# Shaping a minibinder against a bacterial acyl-CoA thioesterase

The target is a bacterial acyl-CoA thioesterase: MNQTRSEDPLRSYPVVIDLPVQWGDMDAFGHINNTVYFRYFESARIAYLRAIGFEGGGGEKGEERGPILASTHCRFRKPLVFPDTVRVGARTTEVGEDRFVMEYRIVSEKLGGVVADGGGTVVSFDYREKRKARLPDAVRGRIEAIGVGSG

The starting binder is: GKSINFFLDIFQNPDGQWEVVLSGIVEDSDSDEPPQRFELYHAIMEDKDDLSEYVDEALEVAEEYPAEIGAESESLEITVHNN

The two are predicted to dock like this:
């Protein structure tokens, strides 16, 4: 007969990681502290940055441009409680001259749905010149190739 | 029925970043459960010129949330903190 199935809420996110919810991240109210959601975003952002080759500051002389986070935000929808595993998606929705706007989504395996949405702006920064710099062409090309959502 | 009071807190943290935090306290006159407080939206930014954009996003959340939980919006208190 019919299969009732949810669309995968991360289907449009080119980078998805799995993270265990940690007992030690729970606060006195019995839920994962809200600051932890931003650490989940950070982990997904790092995976995304690796996928597009924009890790910067790797100790190599020559390439001085790397990411710097200009803003981050979270819409909290449901609390998380240990034990659980979350899937965290990261994508780009807008690419500018010296920056790109990211979106994140956190899905709880235990709850079976989205527990948070968020985003942030990543700026290309020249660490030698100590200023914003044009996004490297190769990085822009890889962002476009991996897919830009319509956010 | 349920009612919700919103609190929008705007402040600069010790690292010099600006933060916008929306929270609410939900009261249910038909329930004997204690009032529930939730943080609904949190943004952190380096440039205060971006502040109005995130305040607008927080206010949109406050407009939408009462319907999501079947509550009447009772108040919205905005506080810009000085330290």
């Amino acid at each position: 007969m019919n299969q009732t199935r949810s669309e995968d809420p991360l289907r449009s996110y080119p980078v998805v990681i799995d993270l265990p919810v940690q007992w030690g991240d729970m606060d006195a109210f019995g839920h994962i502290n809200n600051t932890v959601y931003f650490r989940y975003f950070e982990s997904a952002r790092i995976a995304y940055l690796r996928a597009i080759g924009f890790e910067g500051g790797g100790g190599e002389k020559g390439e001085e441009r790397g990411p710097i986070l200009a803003s981050t935000h979270c819409r909290f929808r449901k609390p998380l409680v240990f034990p659980d595993t979350v899937r965290v998606g990261a994508r780009t929705t807008e690419v500018g001259e010296d920056r790109f706007v990211m979106e994140y989504r956190i899905v709880s395996e235990k709850l079976g749905g989205v527990v948070a949405d968020g985003g942030g702006t990543v700026v290309s920064f020249d660490y030698r010149e100590k200023r914003k710099a044009r996004l490297p062409d190769a990085v822009r090309g890889r962002i476009e190739a991996i897919g830009v959502g319509s956010g | 029925g349920k009612s919700i009071n919103f609190f929008l807190d705007i402040f600069q943290n010790p690292d010099g970043q600006w933060e916008v935090v929306l929270s609410g306290i939900v009261e249910d006159s038909d329930s004997d459960e204690p009032p529930q407080r939730f943080e609904l939206y949190h943004a952190i930014m380096e440039d205060k010129d971006d502040l109005s954009e995130y305040v607008d996003e927080a206010l949109e959340v406050a407009e939408e949330y009462p319907a999501e939980i079947g509550a009447e919006s009772e108040s919205l208190e905005i506080t810009v903190h000085n330290n």

All structures and binding effects described here are computed predictions rather than measurements.

## Around target His73

The first variant carries Y54K, in the binder's first helix, where Tyr54 hydrogen-bonds to target Ser71 and rests against target His73. The resulting complex is predicted to be far looser than with the starting design, which remains the incumbent, the best design so far. The variant cannot be placed reliably on the target. A flexible, charged lysine is probably a poor substitute for a ring against the histidine.

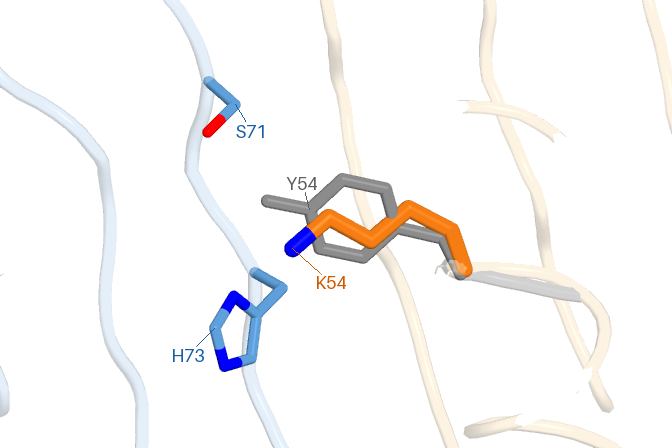
Y54K laid onto the earlier design's pose, with the old side chain in gray, the new one in orange, and target Ser71 and His73 in blue. Each close-up shows one of several predicted models, with close polar atoms joined by dashes; only those that persist from model to model count as bonds in the text.

A43Q enlarges Ala43, which touches target His73 from the binder's third strand. Against the target, this variant shows a large loss in predicted affinity and is dropped. Again no dependable binding arrangement emerges, so the reason is uncertain, but the space beside the histidine may admit only a small side chain.

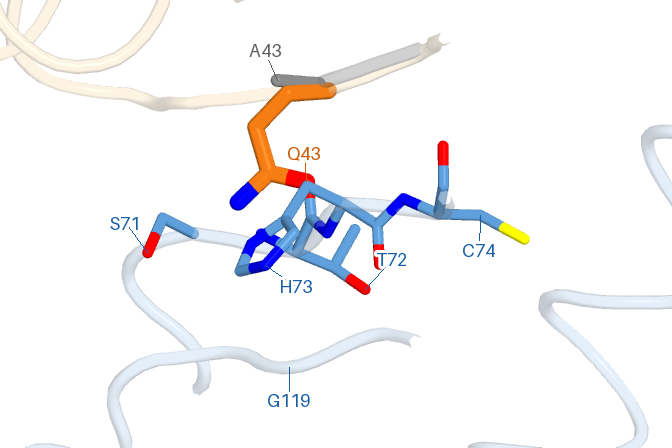
A43Q laid onto the earlier design's pose, with target Ser71, Thr72, His73, Cys74 and Gly119.

## The binder's third strand and adjoining loop

F38V/M45F/E46F edits the strand and the loop after it. Binder Phe38 has no lasting target contact, Met45 grazes target Ala70 and Ser71, and Glu46 lies against Ala70, sharing a backbone hydrogen bond with it. In this variant, the modelled interaction is greatly strengthened, and it becomes the incumbent with all three edits.

Val38 still makes no lasting contact, Phe45 now settles against target Ser71, and Phe46 keeps the glutamate's contacts. Fuller packing at position 45 is a plausible cause, as is removing a charge beside nonpolar Ala70, but the effects cannot be separated.

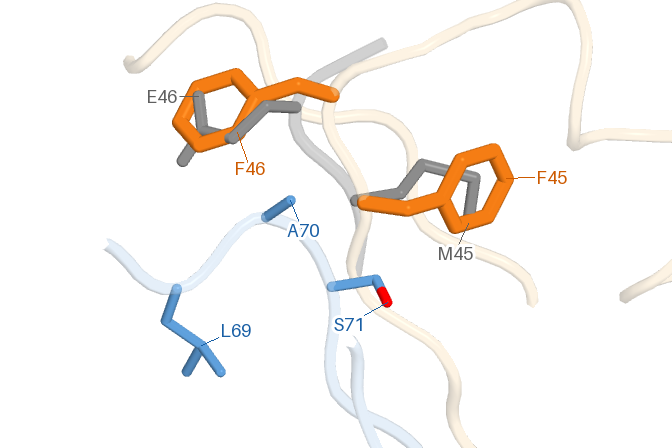
E46F and M45F, with target Leu69, Ala70 and Ser71.

I44E replaces binder Ile44, which both pairs with the backbone of target Thr72 and packs against that residue. The complex is expected to be far looser than with the incumbent, so Ile44 stays. Glu44 retains the backbone bond but loses the packing, suggesting that strand pairing here needs support from a nonpolar side chain.

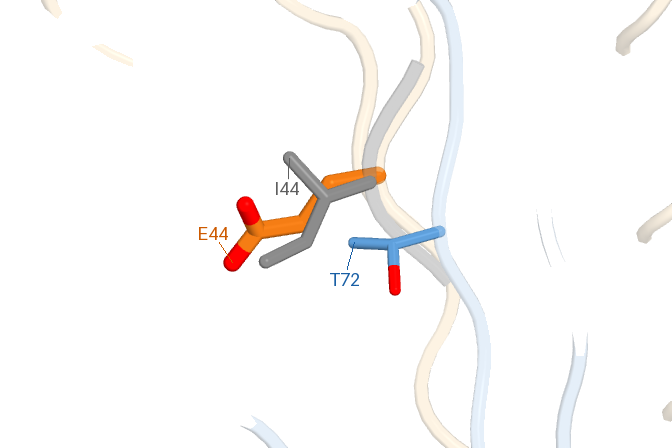
I44E, with target Thr72.

E39D shortens binder Glu39, which in the incumbent touches and hydrogen-bonds to Asn34, in a target helix. The variant shows essentially no change in predicted affinity and is not adopted. Asp39 makes the same contacts, so either length of acidic side chain seems able to reach the asparagine's amide.

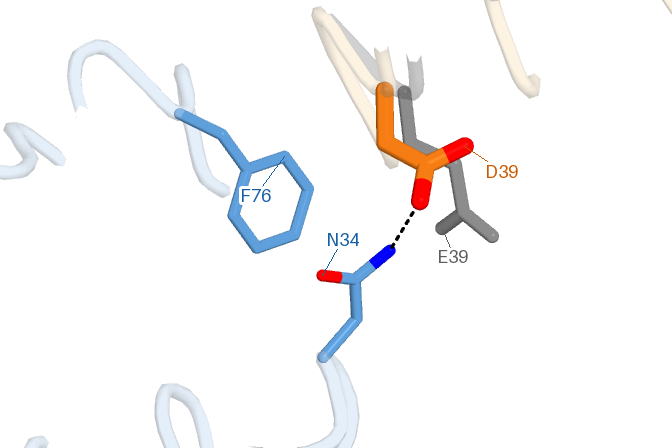
E39D, with target Asn34 and Phe76.

F45M/F46L/E57F alters binder Phe45, which sits against target Ser71; Phe46, which contacts target Ala70; and the helix residue Glu57, which brushes target His73. The computed interaction is weakened, and the incumbent stands.

Met45 only grazes Ala70, and Phe57 finds no stable partner. Leu46 keeps the Ala70 contacts and adds target Leu69, while binder Tyr41 gains target Cys74. Losing the ring against Ser71 may outweigh these additions, although any of the edits could contribute.

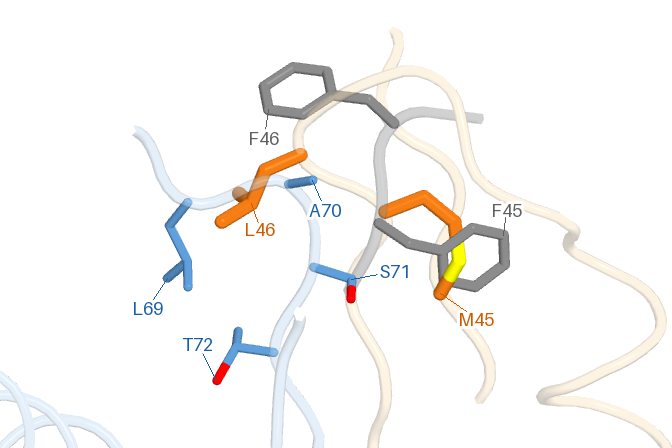
F46L and F45M, with target Leu69, Ala70, Ser71 and Thr72.

L40R/H42L/A43L changes the middle of the binder strand. Leu40 makes a backbone hydrogen bond with target Phe76; His42 makes one with target Cys74 and nestles against target Phe38 and Phe76; Ala43 touches target His73. The complex is predicted to be far looser, and the edits are discarded. There is no trustworthy placement from which to read new contacts. Crowding at position 43 would fit the A43Q result, but the other edits may share the responsibility.

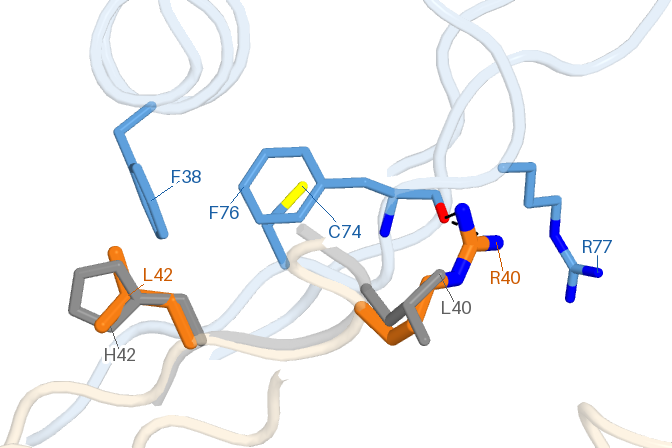
H42L and L40R, with target Phe38, Cys74, Phe76 and Arg77.

Y41Q/H42M/F45L replaces three binder rings: Tyr41 against target His73 and Arg75, His42 against target Phe38 and Phe76, and Phe45 against target Ser71. This variant shows a loss in predicted affinity and is set aside.

Met42 preserves the histidine's contacts, but Gln41 and Leu45 only skim the target. Binder Phe46 gains target Leu69, while binder Glu64 loses a salt bridge to Arg75. The likeliest explanation is that broad rings at 41 and 45 cover the target strand better than their replacements do.

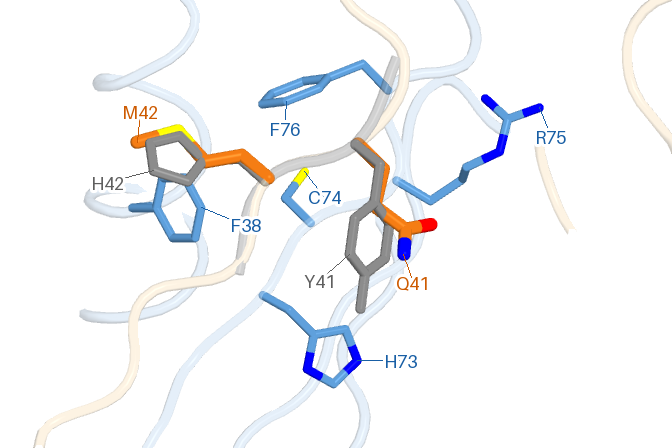
H42M and Y41Q, with target Phe38, His73, Cys74, Arg75 and Phe76.

E39A/L40S/F45D edits the binder residues that meet target Asn34, the Phe76 backbone and Ser71, respectively. The modelled interaction is greatly weakened, and none of the edits is kept.

Ala39 touches Phe76 but gives up the Asn34 bond, Ser40 holds the backbone bond, and Asp45 scarcely reaches the target. Binder Phe46 spreads onto target Leu69, Ser71 and Thr72, while binder Tyr54 loses its packing against target His73. Exchanging a ring for a short acid at 45 may unsettle this patch, and the lost hydrogen bond may add to the cost.

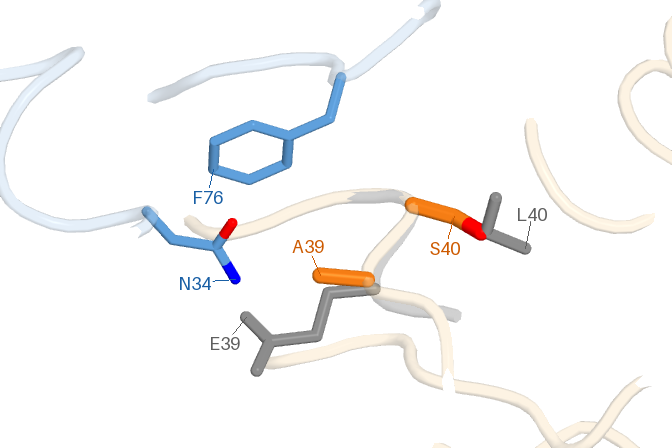
L40S and E39A, with target Asn34 and Phe76.

F46Y adds a hydroxyl to binder Phe46, the loop residue that lies on target Ala70 and bonds to its backbone. The predicted complex is about as tight as before, so Phe46 remains. Tyr46 makes the same contacts, and its hydroxyl appears neither to find a partner nor to get in the way.

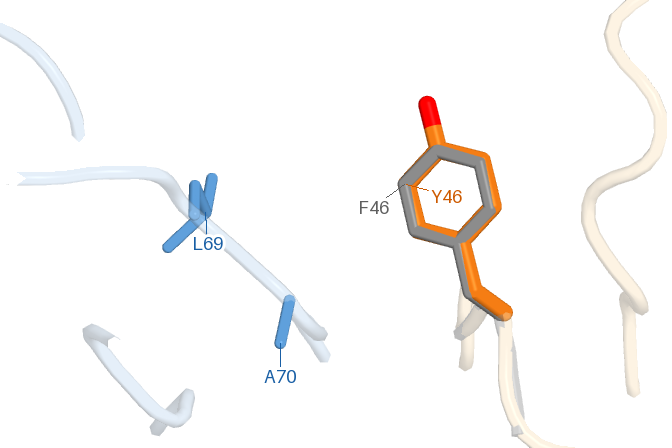
F46Y, with target Leu69 and Ala70.

## The binder's helix and strand along the target strand

Y54F removes the hydroxyl from binder Tyr54, which hydrogen-bonds to target Ser71 and leans on target His73. The variant shows a gain in predicted affinity and becomes the incumbent. Phe54 packs against both Ser71 and His73. A hydroxyl must shed water to enter an interface, and this hydrogen bond may not repay that cost. Together with Y54K, the result suggests that the ring is the useful part.

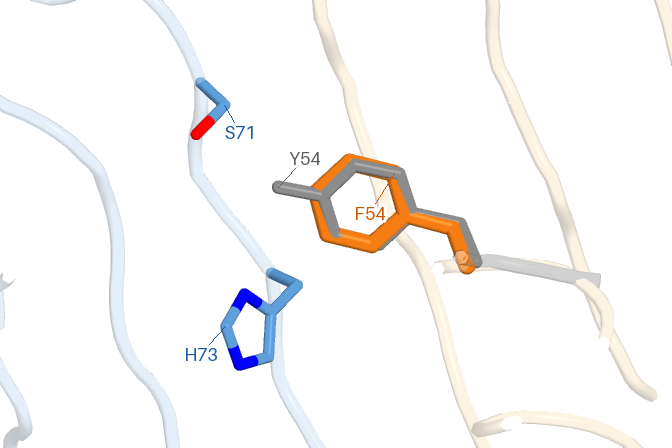
Y54F, with target Ser71 and His73.

H42M, now on its own, replaces the binder histidine that meets target Phe38 and Phe76 and pairs with the Cys74 backbone. The computed interaction is preserved, and the incumbent keeps His42. Met42 reproduces these contacts, probably because its flexible chain adapts to the aromatic pair. This points to the other two edits as the trouble in Y41Q/H42M/F45L.

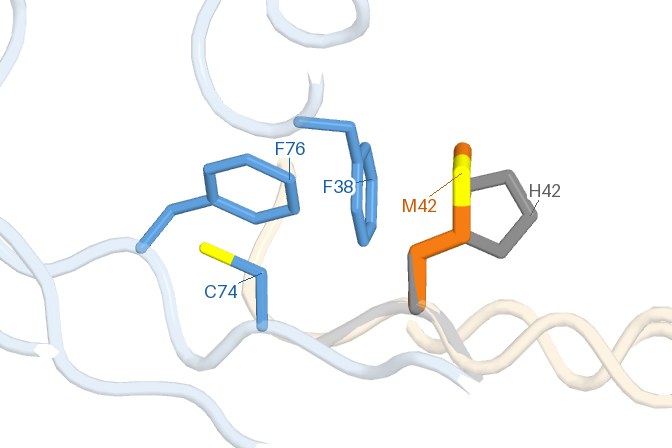
H42M, with target Phe38, Cys74 and Phe76.

H42L/F46Y/V61Q changes that same histidine, binder Phe46 on target Ala70, and the binder helix residue Val61, which rests against target Arg75. The complex is expected to be looser than with the incumbent, which stays.

Leu42 and Tyr46 retain their predecessors' contacts, and Gln61 adds a hydrogen bond to Arg75, but binder Ile44 loses its packing against target Thr72. Since F46Y alone is neutral, suspicion falls on the glutamine or on the branched leucine, which might shift the strand.

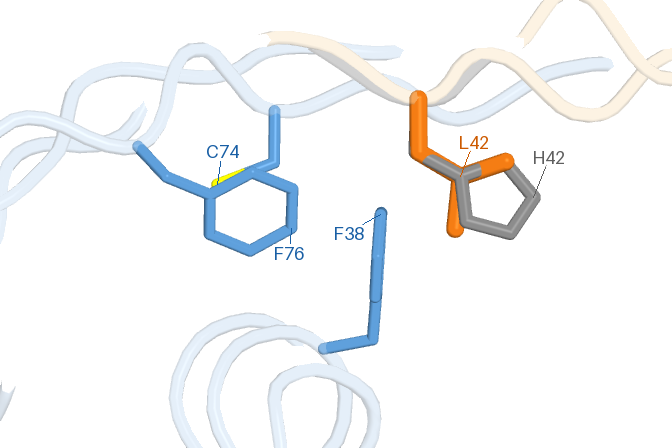
H42L, with target Phe38, Cys74 and Phe76.

V61E puts an acid where binder Val61 touches target Arg75. The variant shows no real change in predicted affinity and is not carried forward. Glu61 keeps the packing and forms a salt bridge with Arg75, and binder Glu57 gains one too, but binder Glu68 loses its own. The arginine seems to trade partners among the helix's acids for little net benefit.

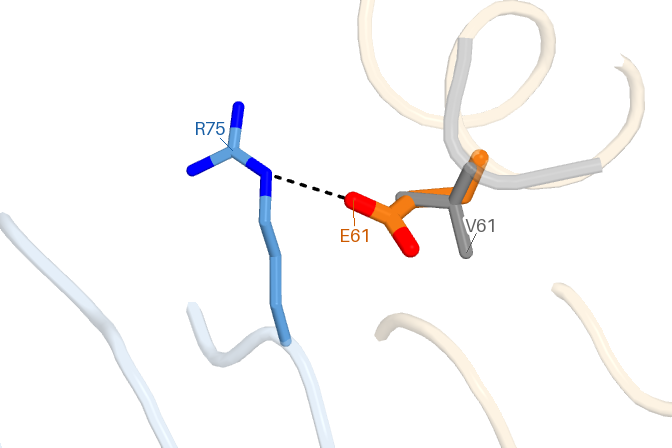
V61E, with target Arg75.

E39Y/H42L/E57T replaces binder Glu39, now bonded to target Asn34 and touching target Phe76; His42, against target Phe38 and Phe76; and Glu57, at the fringe of target His73. The modelled interaction is weakened, and the variant is dropped.

Tyr39 makes only glancing contact, Thr57 has no lasting partner, and Leu42 keeps the histidine's contacts. The missing Asn34 bond is a reasonable explanation, though a poor fit of Leu42 cannot be excluded.

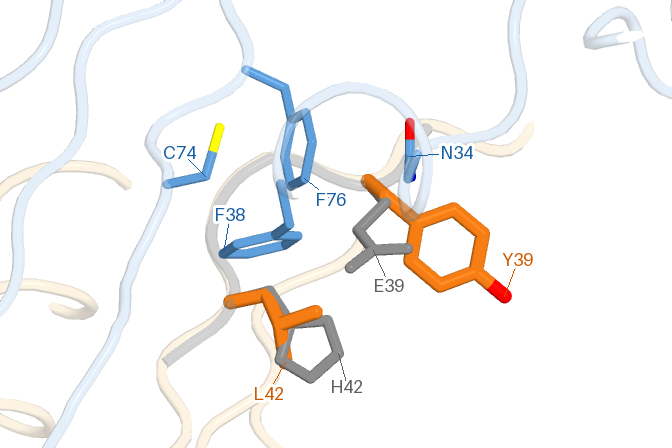
H42L and E39Y, with target Asn34, Phe38, Cys74 and Phe76.

V61I adds one carbon to binder Val61, beside target Arg75. The complex is predicted to be about as tight as with the incumbent, so Val61 stays. Ile61 also rests against the arginine, and the extra bulk apparently finds nothing more to cover.

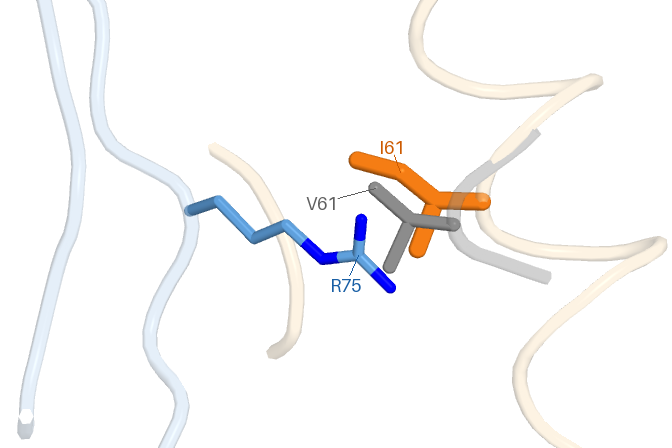
V61I, with target Arg75.

Y41F/F45V/F54Y edits binder Tyr41, which spans target His73, Cys74 and Arg75; Phe45, on target Ser71; and Phe54, on Ser71 and His73. This variant shows a loss in predicted affinity and is not kept.

Phe41 loses Cys74, Val45 merely brushes target Ala70, and Tyr54 regains its Ser71 hydrogen bond. Undoing the favorable Y54F probably explains some of the loss, and thinner packing at 41 and 45 may contribute.

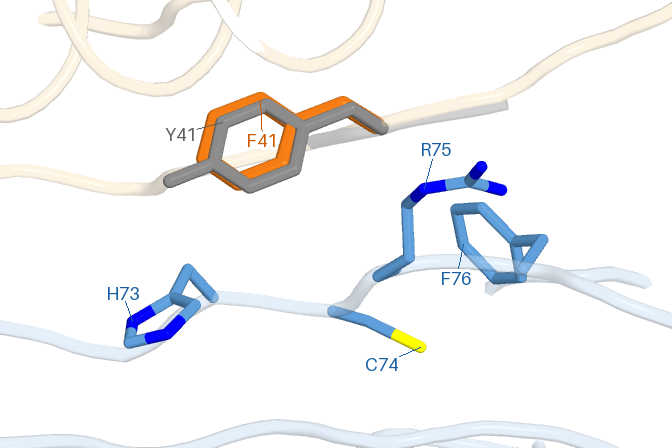
Y41F, with target His73, Cys74, Arg75 and Phe76.

F46M exchanges the ring of binder Phe46, on target Ala70, for a flexible chain. The computed interaction is preserved, and the incumbent is unchanged. Met46 keeps both the packing and the backbone bond, so this position does not appear to require an aromatic residue.

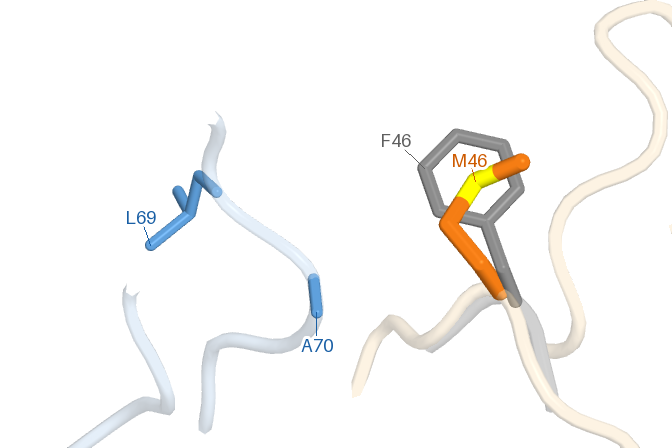
F46M, with target Leu69 and Ala70.

## The interface as a whole

The best design carries F38V/M45F/E46F/Y54F and is predicted to bind far more tightly than the start, with a confidently modelled interface.

Its sequence is: GKSINFFLDIFQNPDGQWEVVLSGIVEDSDSDEPPQRVELYHAIFFDKDDLSEFVDEALEVAEEYPAEIGAESESLEITVHNN

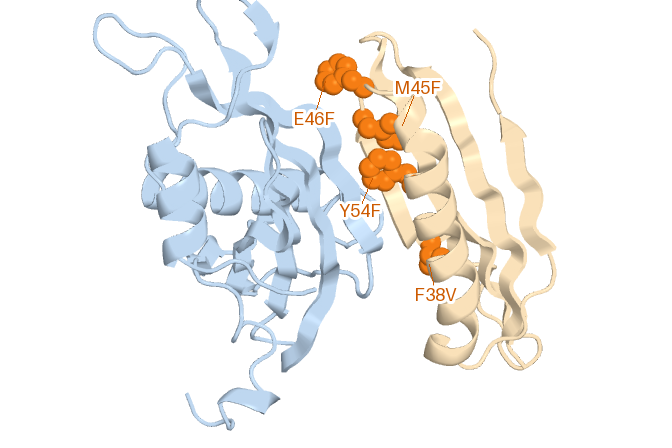
The final complex, with the target in pale blue, the binder in pale orange, and side chains that differ from the start as orange spheres.

The predictions favor a binder strand that pairs with the target's, joining the backbones of binder positions 40, 42, 44 and 46 to target Phe76, Cys74, Thr72 and Ala70. Along this strand they favor a small residue at 43, a nonpolar one at 44, and histidine or methionine at 42, against target Phe38 and Phe76. Either acid serves at 39 to reach target Asn34, and phenylalanine, tyrosine or methionine serves at 46.

Over target Ser71 and His73, the preference is for rings. The clearest case is phenylalanine at binder position 54, while the support for Phe45 and Tyr41 comes only from combined edits. Binder Glu64 and Glu68 supply salt bridges to target Arg75, with Glu68 also reaching target Arg77. Nearby, binder position 61 accepts valine, isoleucine or glutamate about equally.

The predictions argue against bulk at binder position 43, an acid at 44 and lysine at 54, and more tentatively against leucine at 42 or giving up the ring at 45. On this surface, they favor preserving close packing around the paired strands over adding hydrogen bonds or charges.